User: The target is a stress responsive protein from Limnohabitans, possibly just one domain of it: MIRHIVMWNLHEQAEGADKATNLEKAKALLLSCAQVVPGIRTFEVATATPGMDCTNDLVLHMLLDDAQVLAAYQNHPQHVAIKPFMKAVVKERRCMDFNVE

The starting binder is a nanobody: QVQLQESGGGLVQAGGSLRLSCAASGSIGFIILMGWYRQAPGKQRELVAAITHFRATVYANSVKGRFTISRDNAANTVYLQMNSLKPEDTAVYYCNVFLLNYSGEPEEYWGQGTQVTVSS

Predicted structure:
Amino acid sequence: MIRHIVMWNLHEQAEGADKATNLEKAKALLLSCAQVVPGIRTFEVATATPGMDCTNDLVLHMLLDDAQVLAAYQNHPQHVAIKPFMKAVVKERRCMDFNVE
Amino acid sequence: QVQLQESGGGLVQAGGSLRLSCAASGSIGFIILMGWYRQAPGKQRELVAAITHFRATVYANSVKGRFTISRDNAANTVYLQMNSLKPEDTAVYYCNVFLLNYSGEPEEYWGQGTQVTVSS
């Protein structure tokens, strides 16, 4: 299986809104993609918890059956549709994909 | 073109309930996300609740357990059931629709806004 982990920092202002609004919208748009393809085992999205030692604003954690499922997710029309918004509000993106048992 | 028709706002006593609805019509394509934002005077607009085509939901922390979002996919309609209303819920509520049009391009639409006033 593959774990797909993405972490983002957002701009303080973008798309006519502040970071708090854009974080909740980004979370909702990411959740819209949670079931677009079979083989997504886990789909979690969260904002940074206040009081924790966090360097990022938003995290996506996925567990997927294999690399073909990951590619199908990334290329799904619904995932492609949210990219312009994500690109507009995201200051920095970090991603790590790795094999698990 | 897509048109949004909102209804259900008004004046209510604290502790009361309201149900907002928003129907999308026209050249809709595929609706990815429907939801509600609100804006109180002198404050920034904030997300209240959103629901995906698969009925996954997001709620602002201030409304969790009190508000329920639902959708009728056949009618392209989103509902917000607002229970246990508080004066701090007073705002203009805006319907928002994010969709993929027939050309495969993303589009976003906003309603005109519906006033919700909660008296103490």

Where do they meet?

Advisor: Mainly on two helical stretches of the target, Thr21 to Ala34 and Pro77 to Phe85, plus nearby loop residues such as Gln35. The nanobody's framework and CDR2 loop meet the first, while CDR1 and CDR3 reach both. Numbering is sequential along each chain, not an antibody scheme. All structures and binding effects here come from computation, not experiment.

User: What happens if the binder's proline 106 goes to methionine?

Advisor: The modelled interaction gets weaker. Pro106, in CDR3, rests against the target's Ala81, whereas the mutant cannot be placed reliably. Proline's ring restricts the backbone, so methionine may loosen the loop.

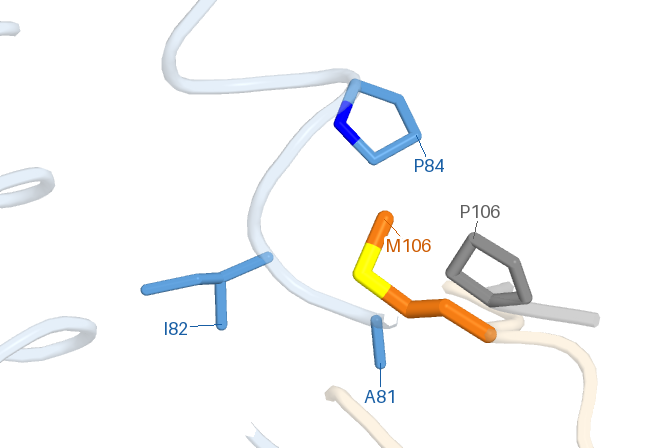
Proline 106 to methionine near target Ala81, Ile82 and Pro84, with the old side chain gray, the new one orange and target residues blue. The close-ups each come from a single predicted structure, whose polar contacts are dashed; the description keeps to bonds found in a majority of the models.

User: And proline 106 to lysine?

Advisor: This is predicted to impair binding greatly. No dependable binding arrangement emerges. A long, charged side chain is probably a poor partner for the methyl group of target Ala81.

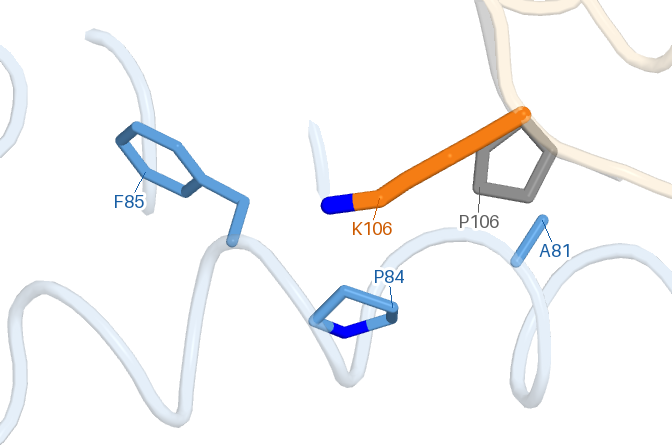
Proline 106 to lysine, overlaid on the earlier pose, with target Ala81, Pro84 and Phe85.

User: What about the binder's leucine 100 to phenylalanine?

Advisor: The mutant is expected to be a much weaker binder. Leu100, also in CDR3, lies against target Pro77. Phenylalanine stays hydrophobic, but its rigid ring may be awkward to accommodate, though the mutant's placement is too uncertain to tell.

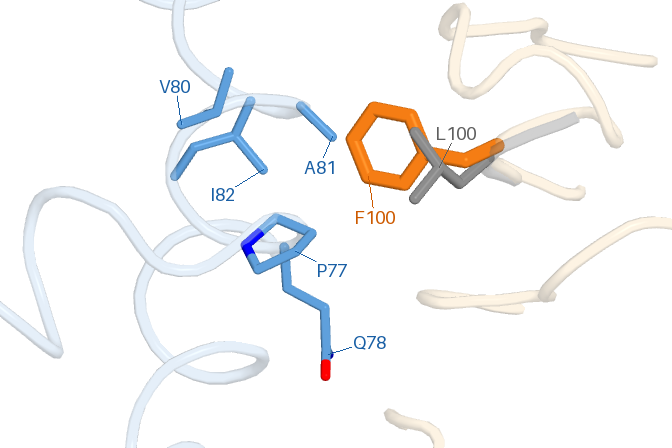
Leucine 100 to phenylalanine, overlaid on the earlier pose, with target Pro77, Gln78, Ala81 and Ile82.

User: How does the binder's phenylalanine 98 to tyrosine fare?

Advisor: It is expected to enhance affinity. This CDR3 ring sits against target Leu29, Ala81 and Ile82, bridging both helical stretches. Tyrosine keeps those contacts and adds a hydrogen bond to the Ala81 backbone, so the likely benefit is a polar anchor at no cost in packing. The binder's Leu47 and Val58 also gain contacts with target Lys25 and Lys27, respectively. This mutant becomes the running best.

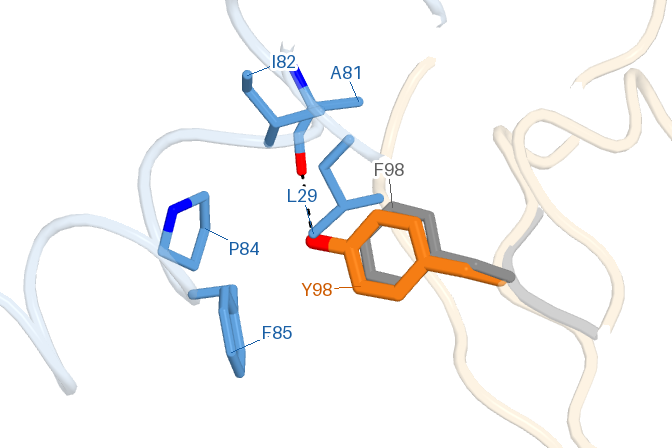
Phenylalanine 98 to tyrosine among target Leu29, Ala81, Ile82, Pro84 and Phe85.

User: With Tyr98 in place, what does proline 106 to asparagine do?

Advisor: The modelled interaction gets far weaker. In the running best, Pro106 touches both Ala81 and Pro84 of the target; with asparagine, the complex is poorly defined. A polar amide presumably replaces neither that nonpolar contact nor the ring's stiffness.

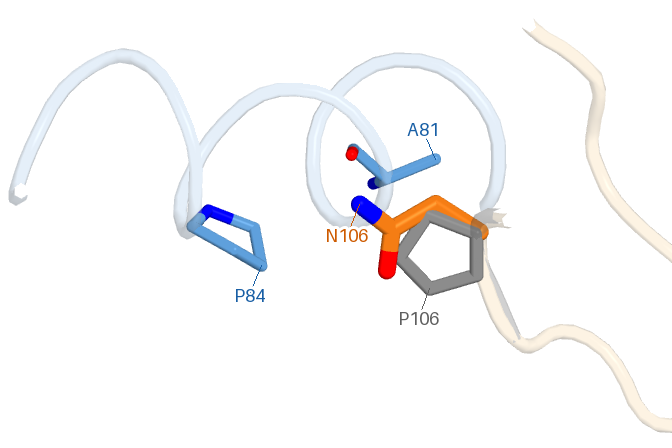
Proline 106 to asparagine, overlaid on the earlier pose, with target Ala81 and Pro84.

User: What about the binder's isoleucine 32 to glycine?

Advisor: A large drop in affinity is expected. Ile32, in CDR1, only grazes target Leu29, Ser32, Gln78 and Ala81, yet the mutant has no trustworthy placement. Such light contacts hardly explain the loss; isoleucine may help shape its own loop.

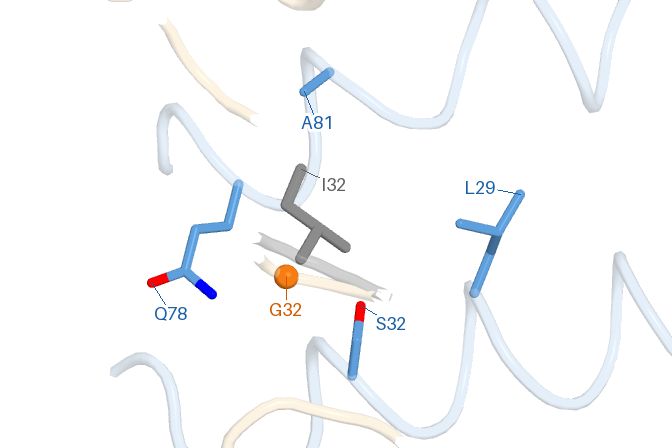
Isoleucine 32 to glycine, overlaid on the earlier pose, with target Leu29, Ser32, Gln78 and Ala81.

User: And the binder's proline 106 to glutamate?

Advisor: It is predicted to impair binding severely. The model cannot settle on how this mutant binds. Target Ala81 and Pro84 offer no countercharge, and since lysine also fares badly, neither charge seems to suit the position.

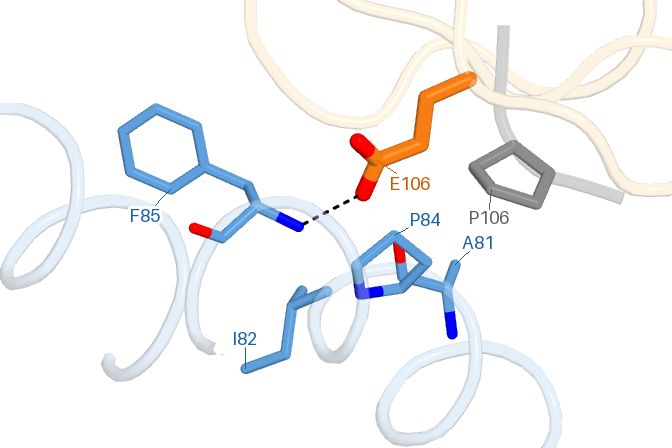
Proline 106 to glutamate near target Ala81, Ile82, Pro84 and Phe85.

User: What does proline 106 to glycine give?

Advisor: A much weaker binder is expected. Gly106 just brushes target Ala81 and loses Pro84, while the binder's Leu47 and Val58 lose their contacts with target Lys25 and Lys27. Small size alone is therefore not enough. Every replacement tried fits the idea that proline supplies both a compact nonpolar surface and a constrained backbone.

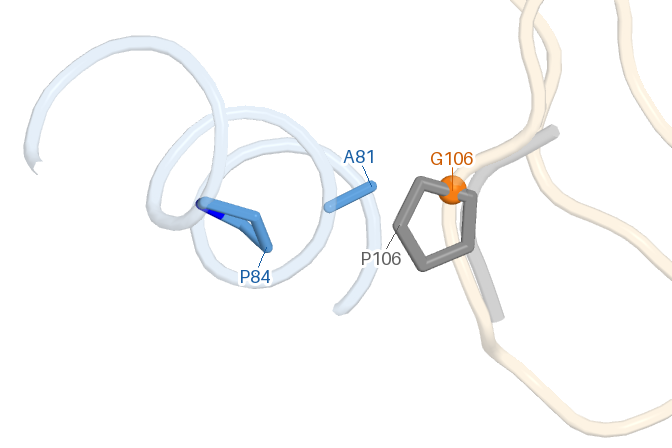
Proline 106 to glycine beside target Ala81 and Pro84.

User: How about the binder's isoleucine 32 to leucine?

Advisor: The modelled interaction gets much weaker. Isoleucine's light contacts give way to an uncertain complex. Leucine has the same size and similar hydrophobicity, so together with glycine it suggests that isoleucine's shape, branched next to the backbone, matters here.

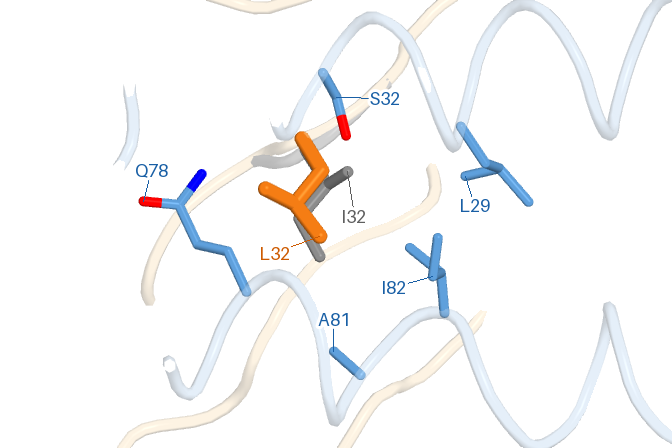
Isoleucine 32 to leucine, overlaid on the earlier pose, with target Leu29, Ser32, Gln78, Ala81 and Ile82.

User: What happens with the binder's valine 58 to methionine?

Advisor: That substitution is expected to reduce affinity sharply. Val58, in CDR2, nestles against target Lys27 and Ala28. Methionine keeps both and reaches Leu31 too, but the binder's framework suffers: Gln44 loses a hydrogen bond to target Gln13, and Leu47 loses its contact with target Lys25. The longer side chain may nudge the nanobody out of position.

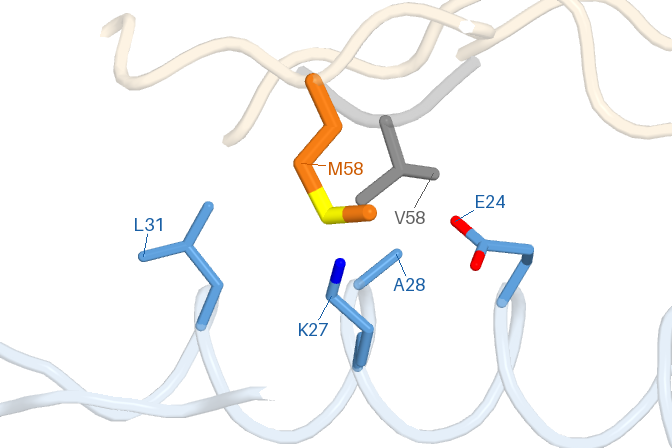
Valine 58 to methionine with target Glu24, Lys27, Ala28 and Leu31.

User: And valine 58 to leucine?

Advisor: The mutant is expected to be a weaker binder. Leucine still meets target Lys27 and Ala28. Elsewhere, the binder's Ala56 gains target Leu31, and its Leu100 gains target Gln78 and Ala81. However, the same two framework contacts disappear as with methionine, suggesting that even one extra carbon shifts the fit unfavorably.

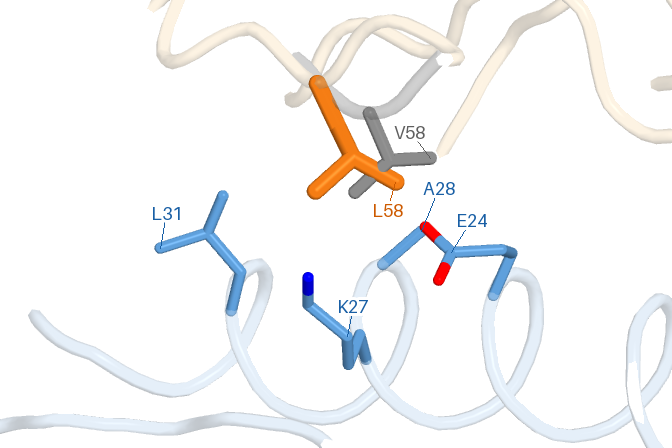
Valine 58 to leucine with target Glu24, Lys27, Ala28 and Leu31.

User: What about the binder's histidine 53 to asparagine?

Advisor: This is predicted to improve binding. Both side chains at this CDR2 position only skim target Ser32 and Gln78, so the local contacts do not explain the gain. The binder's Ala56 does pick up target Leu31, perhaps because the smaller residue lets the loop settle. The running best now carries Asn53 and Tyr98.

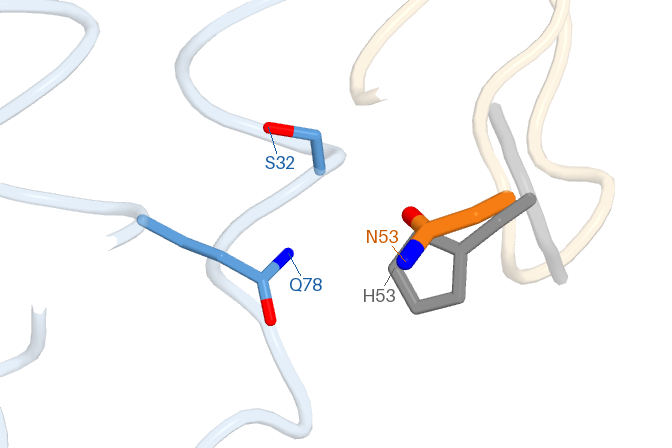
Histidine 53 to asparagine near target Ser32 and Gln78.

User: On that background, how does the binder's valine 58 to tyrosine do?

Advisor: The modelled interaction gets far weaker. Valine fits against target Lys27 and Ala28, whereas the tyrosine mutant finds no convincing position. All three larger replacements lose ground, which suggests limited room against this helix.

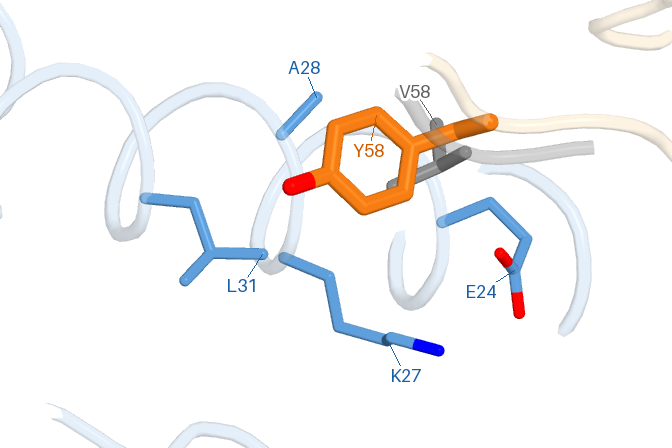
Valine 58 to tyrosine with target Glu24, Lys27, Ala28 and Leu31.

User: And the binder's leucine 100 to tyrosine?

Advisor: It is expected to reduce affinity. Tyrosine extends leucine's contact with target Pro77 to Gln78 and Ala81. The binder's Ile32 also gains target Gln78 and Ile82, and its Asn53 hydrogen bonds to Gln78. But the binder's Phe30 loses target Gln78, its Ala56 loses target Leu31, and its Leu47 loses a backbone hydrogen bond with target Thr21. The ring seems to win local contact by disturbing the wider fit.

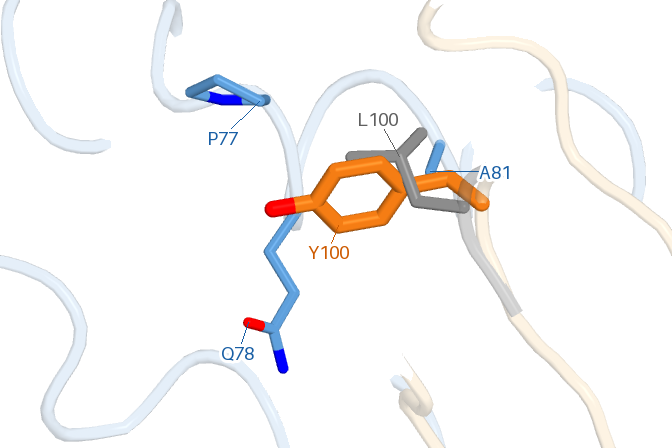
Leucine 100 to tyrosine beside target Pro77, Gln78 and Ala81.

User: What about leucine 100 to valine?

Advisor: Predicted binding is essentially unchanged. Valine gives up target Pro77 and only grazes Ala81, while the binder's Ile32 gains target Gln78, possibly compensating. This position appears to tolerate a smaller aliphatic side chain better than an aromatic one. The running best keeps Leu100.

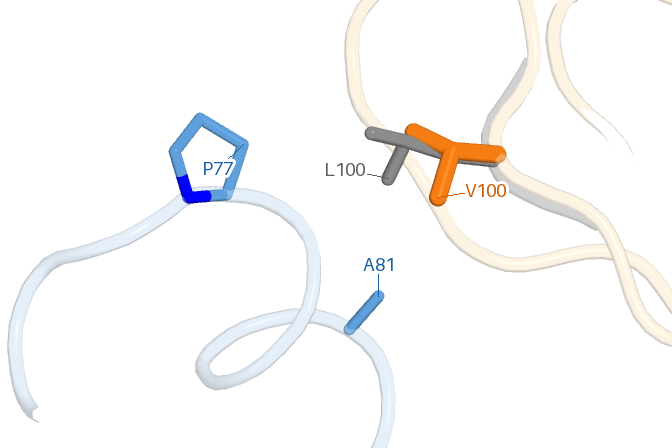
Leucine 100 to valine beside target Pro77 and Ala81.

User: What does the binder's phenylalanine 54 to asparagine do?

Advisor: The modelled interaction gets stronger. Phe54, in CDR2, leans on target Ser32 and Gln35, both polar. Asparagine keeps the Ser32 contact and hydrogen bonds to Gln35 and the backbone of Leu31, so an amide probably suits this patch better than a hydrophobic ring. The binder's Thr52 trades target Leu31 for Ala28, while its Ile32 and Leu47 gain contacts with target Gln78 and Thr21, respectively. This substitution joins the running best.

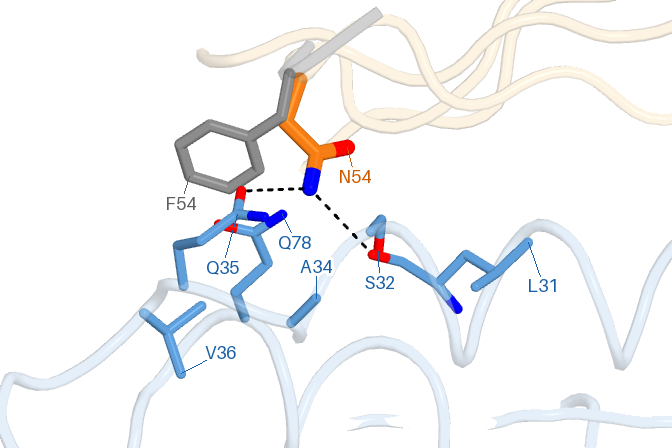
Phenylalanine 54 to asparagine with target Leu31, Ser32, Ala34 and Gln35.

User: Which design is best overall?

Advisor: The one combining histidine 53 to asparagine, phenylalanine 54 to asparagine and phenylalanine 98 to tyrosine. It is expected to be a much stronger binder than the start, and its interface is modelled with confidence.

Its sequence is: QVQLQESGGGLVQAGGSLRLSCAASGSIGFIILMGWYRQAPGKQRELVAAITNNRATVYANSVKGRFTISRDNAANTVYLQMNSLKPEDTAVYYCNVYLLNYSGEPEEYWGQGTQVTVSS

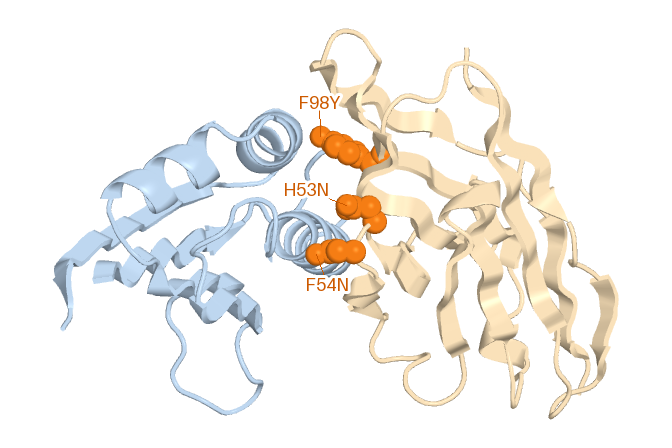
The final complex, with the target pale blue, the binder pale orange and side chains that differ from the start as orange spheres.

User: So what does this target want from a binder?

Advisor: The predictions favor well-placed hydrogen bonds and compact packing. Binder position 98 suits tyrosine, touching target Leu29 and bonding to the Ala81 backbone. Positions 53 and 54 suit small amides: in the final model, Asn53 bonds to target Gln78, and Asn54 to target Gln35 and the Leu31 backbone.

They also favor keeping the binder's Pro106, Ile32 and Val58, with leucine or valine at 100. Supporting contacts, never varied here, include binder Leu33 on target Ala28 and Leu29, binder Leu47 on target Thr21 and Lys25, and binder Glu108's salt bridge to target Lys25.

The changes to avoid, by these predictions, are extra bulk at 58, aromatic rings at 100, reshaping Ile32, and flexible or charged replacements for Pro106. An added local contact can cost more elsewhere in the interface than it brings.